Designing a nanobody against a DUF3848 domain protein

Near the end of a helix in this target sits a glutamate that a binder can approach from several sides at once. It carries a negative charge, and more acidic residues lie around it, with aromatic and greasy side chains between them. The target is a DUF3848 domain-containing protein from Eubacteriales, and the binder is a nanobody, a single antibody domain that reaches its partner mainly through three loops, CDR1, CDR2 and CDR3.

Target sequence: MTNEELNTRLYEKMFAEQEQFRDWLLSQPPAEILNHAYEYTVREDILMSLEYHDLEDSQARALLKSGKPLKRIF
Starting nanobody: QVQLQESGGGLVQTGGSLRLSCKASGRTAGIDTVAWSRQAPGKQREFVASISWRGGSTYYSGSVKGRFTVSRDNAKETVYLQMNDLKPEDSAVYYCAAIVRRGSFLQLGEKVYWGRGTQVTVSS

Co-folded model of the target and the binder:
Amino acid sequence: MTNEELNTRLYEKMFAEQEQFRDWLLSQPPAEILNHAYEYTVREDILMSLEYHDLEDSQARALLKSGKPLKRIF
Amino acid sequence: QVQLQESGGGLVQTGGSLRLSCKASGRTAGIDTVAWSRQAPGKQREFVASISWRGGSTYYSGSVKGRFTVSRDNAKETVYLQMNDLKPEDSAVYYCAAIVRRGSFLQLGEKVYWGRGTQVTVSS
């Protein structure tokens, strides 16, 4: 698997993870959303960084093994 | 990262029509907007039209409004520019751009990806 393929798979996994997190937050009372605002923003920044930088193969593979790579990085 | 491939350019007579295509590939899930721009020799690149990737909202420059239509086919990950009633002033290299945006309204990150362009030439 090429580095580009690894990072594309990781991006897709992280994108799906963030969509689930967003959906979960939107189902919560406003106070719970506020309690996670910093985490939400950091996760958005992590996703955006993959538009500028790819991870090395070993890093991408390690994160792909995680069920929740964004949570792991946060 | 997103790759874009334009196609459909060519030579056409005044009053004619062309349809341009912009095929997106790669990390397309994050695309917010696709825009068409054009650049004639010796001129600055100018905005032509845009469409939101998910909502389908469209915007047009005044010079093309009523003559050009932007549309999308999400299953093919392709955006089209239908150009009708073409004029010599429409001759240019047409570029598509994909705009990826993430963040909060207070701090919005943005990355723009450009295609290589396709030539449109409108003869008298």
């Amino acid at each position: 698997m090429t580095n580009e393929e690894l990072n594309t798979r990781l991006y897709e996994k992280m994108f799906a993870e963030q969509e689930q997190f967003r959906d979960w937050l939107l189902s919560q009372p406003p106070a719970e959303i506020l309690n996670h605002a910093y985490e939400y923003t950091v996760r958005e920044d992590i996703l955006m960084s993959l538009e500028y930088h790819d991870l090395e193969d070993s890093q991408a593979r390690a994160l792909l093994k995680s069920g929740k790579p964004l949570k792991r990085i946060f | 990262q997103v790759q874009l491939q334009e196609s459909g350019g060519g030579l056409v007579q005044t009053g004619g029509s062309l349809r341009l295509s912009c095929k997106a590939s790669g990390r397309t899930a994050g695309i917010d907007t696709v825009a068409w721009s054009r650049q004639a020799p010796g001129k600055q690149r100018e905005f032509v039209a845009s469409i939101s990737w998910r909502g389908g909202s469209t915007y047009y420059s005044g010079s093309v409004k009523g003559r050009f239509t932007v549309s999308r086919d999400n299953a093919k990950e392709t955006v089209y520019l239908q150009m009708n009633d073409l004029k010599p002033e429409d001759s240019a290299v047409y570029y598509c751009a994909a705009i990826v945006r993430r963040g909060s309204f207070l701090q919005l990150g943005e990355k723009v990806y450009w295609g290589r362009g396709t030539q449109v030439t409108v003869s008298s």

Both chains are numbered sequentially from their first residue. The glutamate is the target's E51. In the starting design it was met by the binder's Q1, V100, K111 and Y113. R27 in CDR1 formed a salt bridge with the target's D54, and R102 in CDR3 formed one with the target's E44. Structures and binding outcomes alike are computed here; nothing was measured. Each round tested one or two replacements on the reference, the best design so far.

1. Round 1 combined G103W and L108G, both in CDR3. G103 gave the target's E44 a backbone hydrogen bond, while L108 had no steady contact. The pair yielded a binder predicted to grip the target more firmly than the reference, and both replacements were carried forward. W103 kept the backbone bond and laid its ring against the target's Y40 and E44; G108 only grazed M48. The added aromatic surface is a likely contributor, but the two changes were not separated.

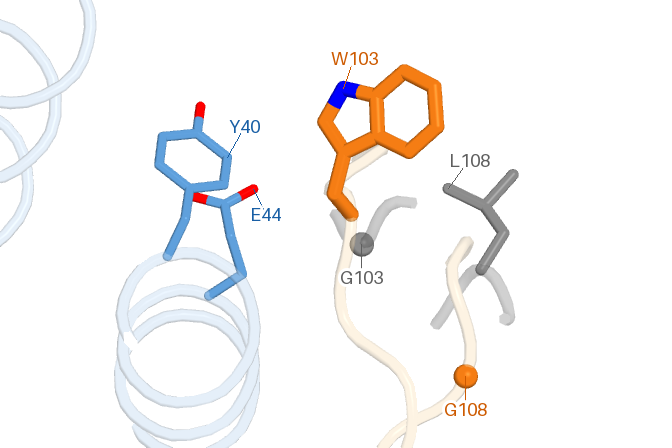
G103W and L108G near the target's Y40 and E44, with the old side chains in gray, the new ones in orange and the target's residues in blue. Throughout, dashed lines are the polar contacts of just the one model drawn; a bond that most other predictions lack is treated as absent in the text.

2. Round 2 combined R27E in CDR1 with S104I in CDR3. R27 formed salt bridges with the target's E4 and D54, hydrogen-bonded to T8 and to the backbone of L50 and H53, and lay against N7, T8, Y11 and E51. S104 rested on the target's E44 and D45. It was this pair that was evaluated, and the result was predicted to be a far looser binder than the reference, which stayed unchanged. The computed structure gave no dependable placement for either new residue. A plausible reason is charge: E27 puts a negative group where a positive one had faced acids.

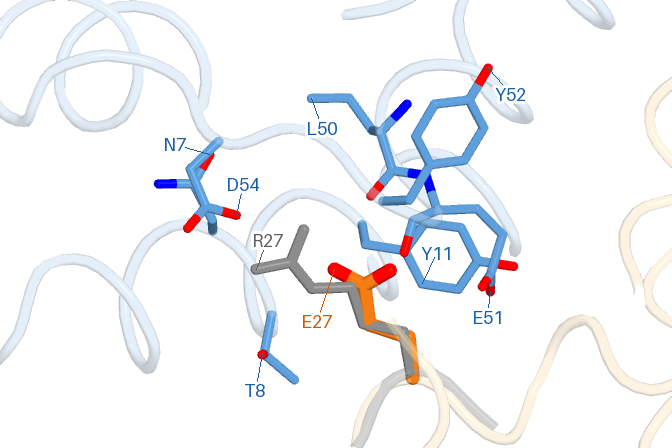
R27E laid onto the earlier design's pose, near the target's E4-facing helix residues N7, T8 and Y11 and its L50, E51, Y52 and D54.

3. Round 3 combined S104T and Y113F, both in CDR3. S104 lay against the target's E44 and D45, and Y113 hydrogen-bonded to E51. Binding was evaluated for the two together, and they were predicted to hurt it, plainly though not drastically. The reference was kept. No trustworthy new contacts could be read. Phenylalanine lacks tyrosine's hydroxyl, so losing the bond to E51 may explain part of the decline; the share due to S104T is unknown.

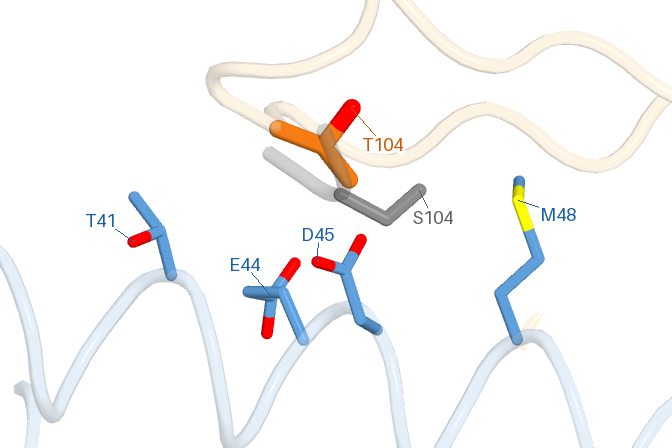
S104T near the target's T41, E44, D45 and M48.

4. Round 4 combined G26A and G30A, both in CDR1. G26 made only light contact with the target's T8, while the backbone of G30 hydrogen-bonded to Y11. With both alanines in place, the interface was predicted to be much less stable, and the reference stood. The modelled position of the new residues was too uncertain to interpret. Each alanine adds just one methyl group, so tight space around one or both glycines is a reasonable inference, but not a demonstrated one.

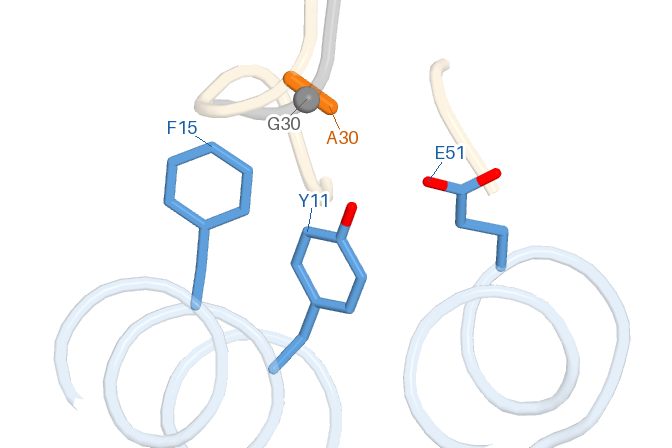
G30A near the target's Y11, F15 and E51.

5. Round 5 combined V100L and E110D in CDR3. V100 lay against the target's M48 and E51; E110 just brushed M48. For V100L with E110D, the predicted direction of binding was none: the pair scored about level with the reference, which was retained. L100 kept E51 but lost M48, and D110 had no steady contact. Elsewhere, W103 lost its contacts with Y40 and E44, while R102 gained a salt bridge with the target's E19 and Q1 settled against E51. These gains and losses may have offset one another.

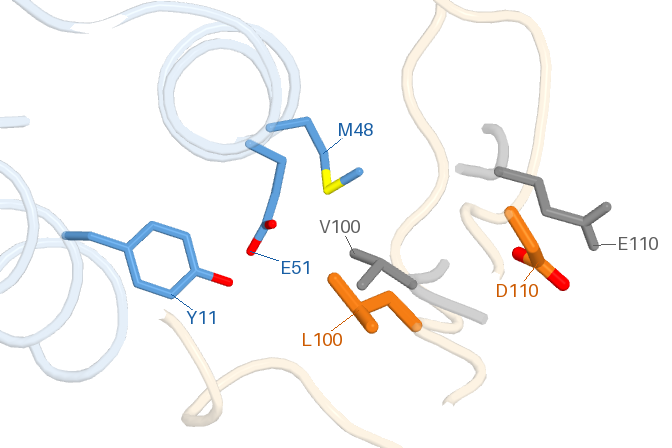
V100L and E110D near the target's Y11, M48 and E51.

6. Round 6 combined R27N in CDR1 with F105R in CDR3. R27 had the same salt bridges to E4 and D54 and the same surrounding contacts as in round 2, and F105 gave D45 a backbone hydrogen bond. Together the replacements were expected to weaken the complex severely, and neither was adopted. Again the new residues had no reliable placement. Asparagine is uncharged and cannot replace arginine's salt bridges, which probably matters; what F105R contributed cannot be told.

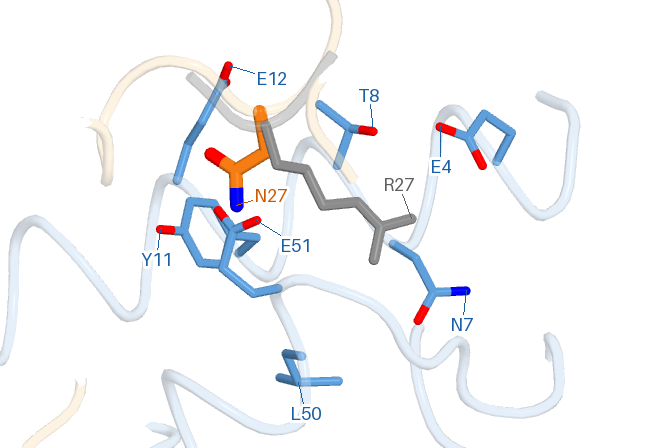
R27N laid onto the earlier design's pose, near the target's E4, N7, T8, Y11, E12, L50 and E51.

7. Round 7 combined G26I in CDR1 with G108K in CDR3. Both glycines touched the target only lightly, G26 at T8 and G108 at M48. The pair yielded a binder predicted to grip the target far less firmly, so the reference did not change. The calculation left both new side chains without a clear position. Isoleucine and lysine are much larger than glycine, and crowding is a likely cause, though at which site remains open.

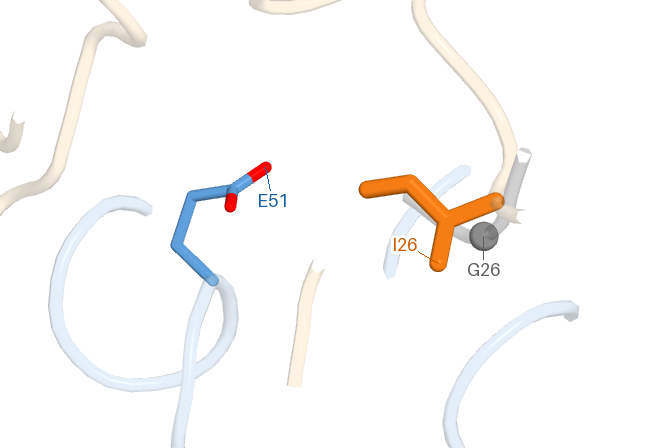
G26I laid onto the earlier design's pose, near the target's E51.

8. Round 8 combined S104Q and Y113L in CDR3. S104 lay against the target's E44 and D45, and Y113 hydrogen-bonded to E51. This combination was evaluated and predicted to be a much looser binder than the reference, which was kept. The new contacts could not be assigned with any assurance. Leucine, like the phenylalanine of round 3, cannot hydrogen-bond to E51 through its side chain, a shared deficit that may account for some of the loss.

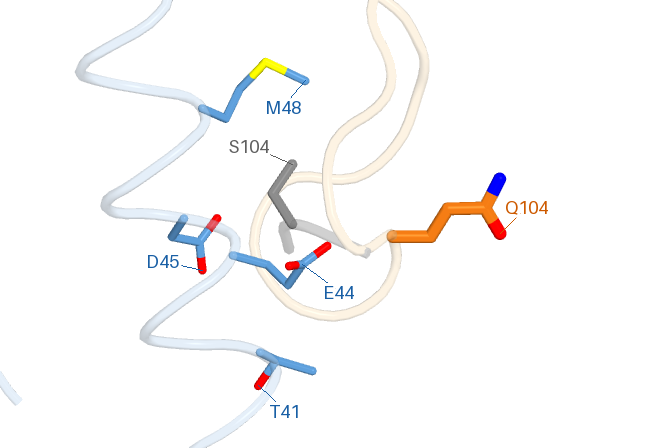
S104Q laid onto the earlier design's pose, near the target's T41, E44, D45 and M48.

9. Round 9 tested Q107Y alone, in CDR3. Q107 lay against the target's D45, M48 and S49, hydrogen-bonded to Y52 and gave D45 a backbone hydrogen bond. Binding was evaluated for this single replacement, which was predicted to help it greatly; Y107 joined the reference. The tyrosine gave up both hydrogen bonds but kept the three packing partners and added Y52 and H53. Its broad aromatic ring probably suits this surface better than glutamine's slimmer polar chain.

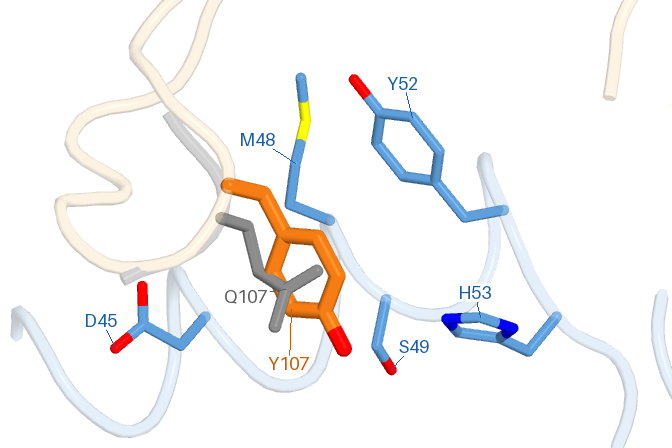
Q107Y near the target's D45, M48, S49, Y52 and H53.

10. Round 10 combined G30S in CDR1 with R102G in CDR3. G30 now lightly touched the target's Y11 and F15. R102 formed a salt bridge with E44 and lay against E44, L47 and M48. After both replacements the interface was predicted to be far less stable, and the reference was left alone. No new contact could be read securely. Glycine has no side chain with which to replace the arginine's charge or reach, a likely but unisolated cause.

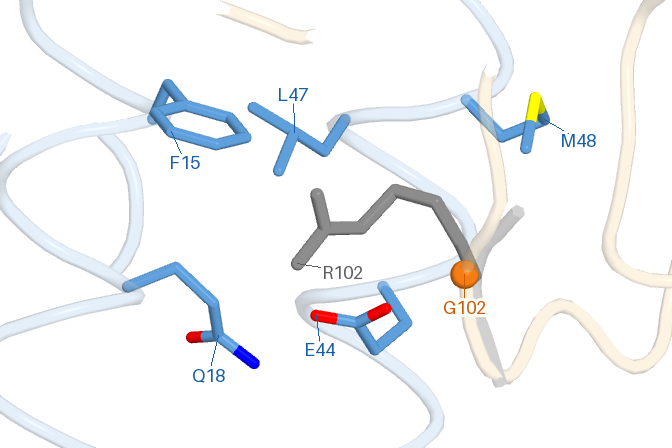
R102G near the target's F15, Q18, E44, L47 and M48.

11. Round 11 combined A29G in CDR1 with L106W in CDR3. A29 rested on the target's F15, and L106 both lay against D45 and gave it a backbone hydrogen bond. For A29G with L106W, the predicted direction of binding was downward, by a plain margin, and neither was kept. W106 preserved both contacts with D45, whereas G29 merely grazed Y11 and F15. The lost methyl group at position 29 may have weakened the hold on F15, although the tryptophan cannot be excluded as the cause.

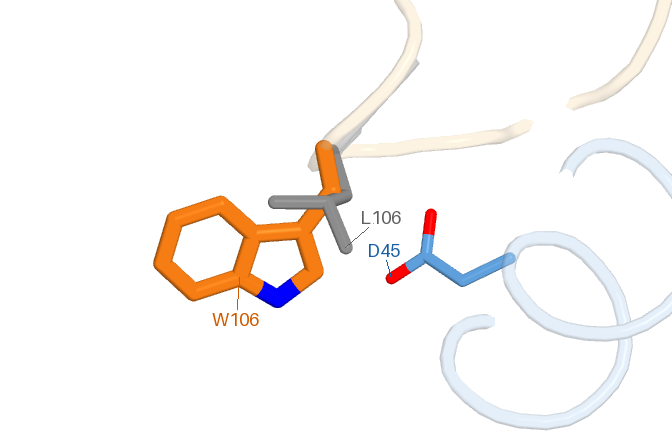
L106W near the target's D45.

12. Round 12 tested W53A alone, in CDR2. W53 had no steady contact with the target. The replacement was expected to leave the strength of the complex about the same, and the reference was retained. A53 touched nothing either. Nearby, R54 gained a salt bridge with the target's E19 but came close to the like-charged R22, while Q1 gained a hydrogen bond to D54. A side chain that makes no contact can plausibly be trimmed at little cost.

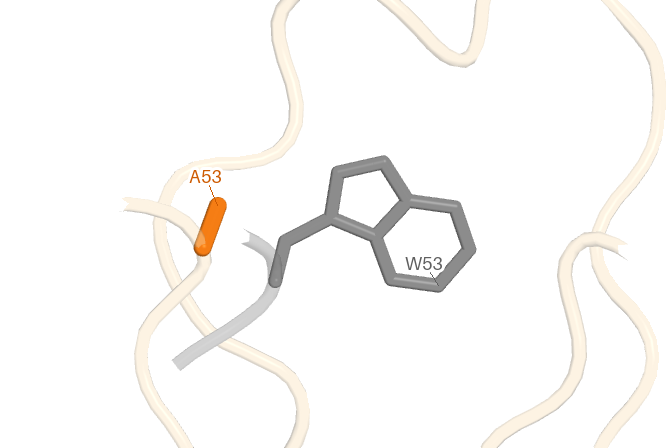
W53A, with no target residue close enough to be drawn.

13. Round 13 combined F105K and G109Q in CDR3. F105 gave the target's D45 a backbone hydrogen bond, and G109 brushed M48. The pair yielded a binder predicted to grip the target more firmly than the reference, and both replacements were carried forward. The listed contacts did not change, so they do not explain the gain. Lysine's positive charge may suit this acidic neighbourhood, but no salt bridge was seen.

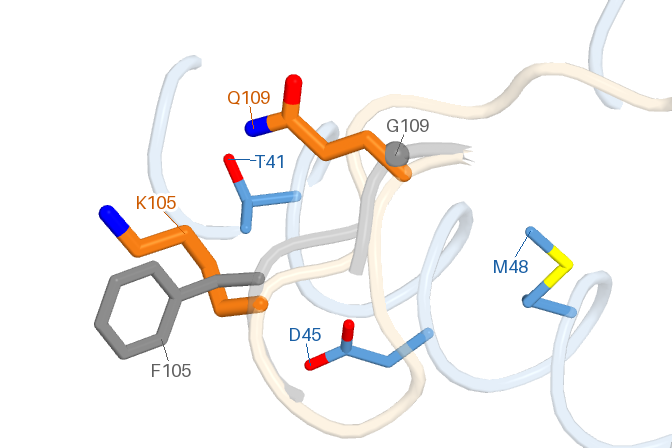
F105K and G109Q near the target's T41, D45 and M48.

14. Round 14 combined W103G and G108F in CDR3. W103 lay against the target's Y40 and E44 and gave E44 a backbone hydrogen bond; G108 grazed M48. This version was evaluated and predicted to be a far looser binder than the reference, which remained in place. G103 kept only the backbone bond, and F108 found no steady contact. Q109 gained D45 and M48, but S104 lost both and R102 lost F15. Loss of the tryptophan's aromatic surface is a likely factor, inseparable here from the bulk of F108.

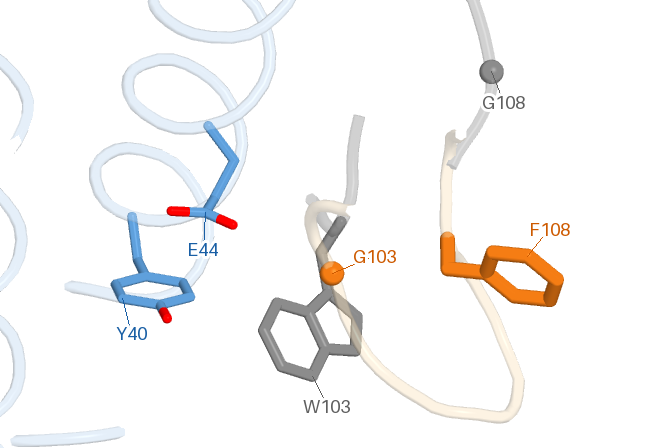
W103G and G108F near the target's Y40 and E44.

15. Round 15 tested G30R alone, in CDR1. G30 lightly touched the target's Y11 and F15. Binding was evaluated for this replacement, which was predicted to hurt it badly, and the glycine was kept. The model offered no firm position for R30. Size is the simplest inference, since a long side chain replaced none at all.

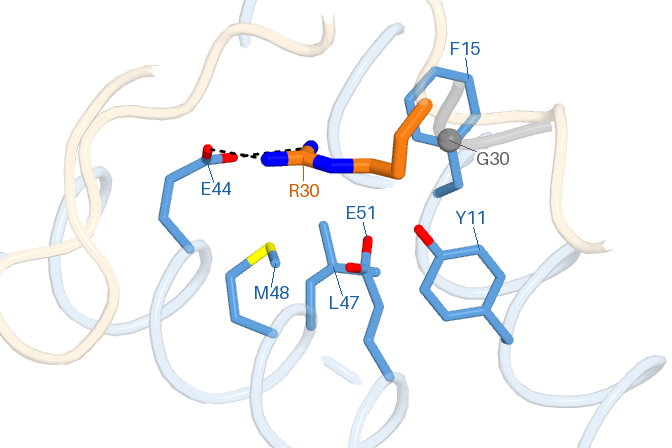
G30R near the target's Y11, F15, E44, L47, M48 and E51.

16. Round 16 combined A29S in CDR1 with G108V in CDR3. A29 rested on the target's F15, and G108 brushed M48. With both changes the interface was predicted to be far less stable, and the reference was unaltered. S29 held F15 and even gained a hydrogen bond to E12, while V108 had no steady contact. Elsewhere, R27 lost its salt bridge with E4, R102 lost F15 and W103 lost its packing on E44. Those losses fit the decline, but which replacement caused them is unclear.

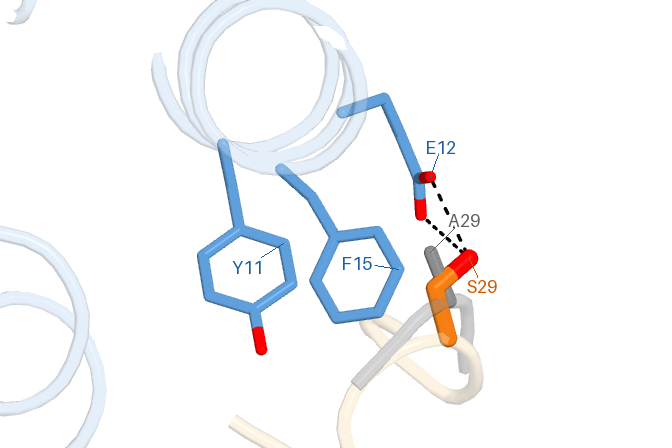
A29S near the target's Y11, E12 and F15.

17. Round 17 combined W103G and Y107S in CDR3. W103 lay against the target's Y40 and E44, with a backbone hydrogen bond to E44. Y107 lay against M48, S49, Y52 and H53, with a backbone hydrogen bond to Y52. For the two together, the predicted direction of binding was steeply downward, and neither was adopted. G103 kept its backbone bond, but S107 only skimmed D45. Two aromatic side chains had gone, and their lost surface is the probable reason.

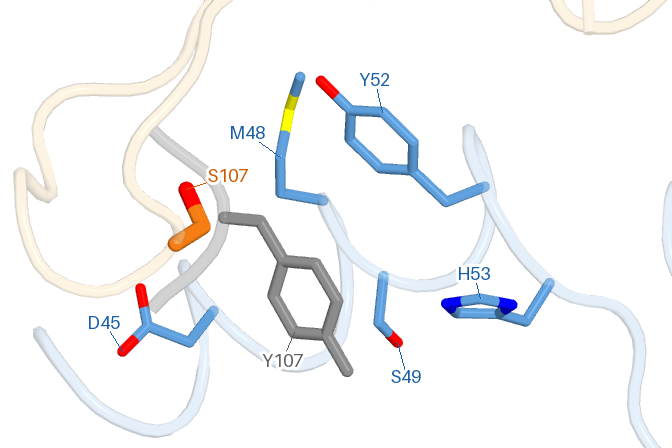
Y107S near the target's D45, M48, S49, Y52 and H53.

18. Round 18 tested G26E alone, in CDR1. G26 made light contact with the target's T8. The replacement was expected to weaken the complex severely, so the glycine stayed. E26 had no dependable placement. Added bulk is a reasonable inference, and a negative charge near the target's E4 would not help.

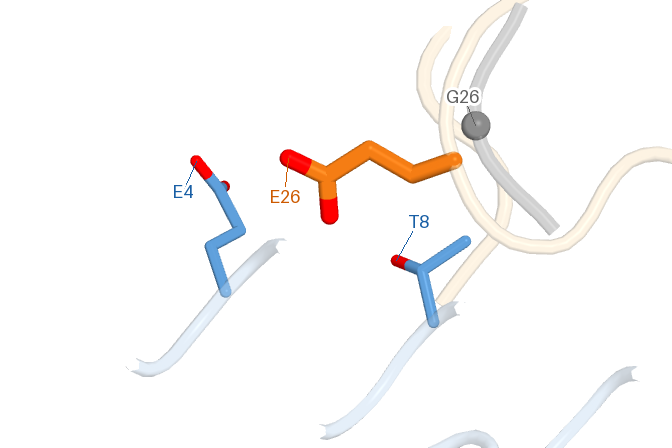
G26E near the target's E4 and T8.

The best design overall was therefore the reference set in round 13, carrying G103W, F105K, Q107Y, L108G and G109Q. It is predicted to bind far better than the starting nanobody.

Final nanobody: QVQLQESGGGLVQTGGSLRLSCKASGRTAGIDTVAWSRQAPGKQREFVASISWRGGSTYYSGSVKGRFTVSRDNAKETVYLQMNDLKPEDSAVYYCAAIVRRWSKLYGQEKVYWGRGTQVTVSS

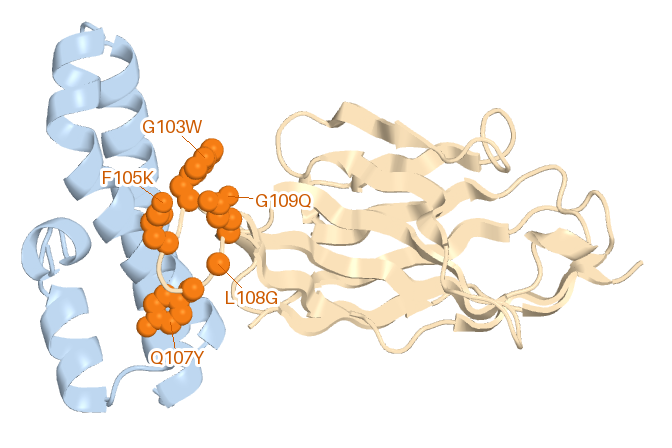
The whole final complex, with the target in pale blue, the binder in pale orange and the side chains that differ from the start as orange spheres.

What the predictions favor on this target is positive charge facing its acids and aromatic surface on its helix. The binder's R27, between the target's E4 and D54, and R102, beside E44, are the charged anchors; every replacement tried at either was predicted to cost dearly, though always with a partner. Position 107 wants a broad aromatic side chain against M48, S49, Y52 and H53, the clearest lesson because Q107Y was tested alone. W103 against Y40 and E44 is supported by one gain and two losses, all in pairs. Y113 appears to need its hydroxyl for E51, and S104 is best left as serine, again with evidence only from pairs. A small alanine at 29 suits F15. Glycine is favored at 26 and 30, where single replacements by glutamate and arginine were each predicted to be very damaging, and probably at 108, where larger residues fared badly in company. Positions 100 and 110 tolerated a modest joint change, and W53 appears dispensable. K105 and Q109 came in together with a predicted gain that the contacts leave unexplained. The things to avoid are acidic or neutral substitutes for the arginines, bulk at the CDR1 glycines, and loss of the aromatic rings in CDR3.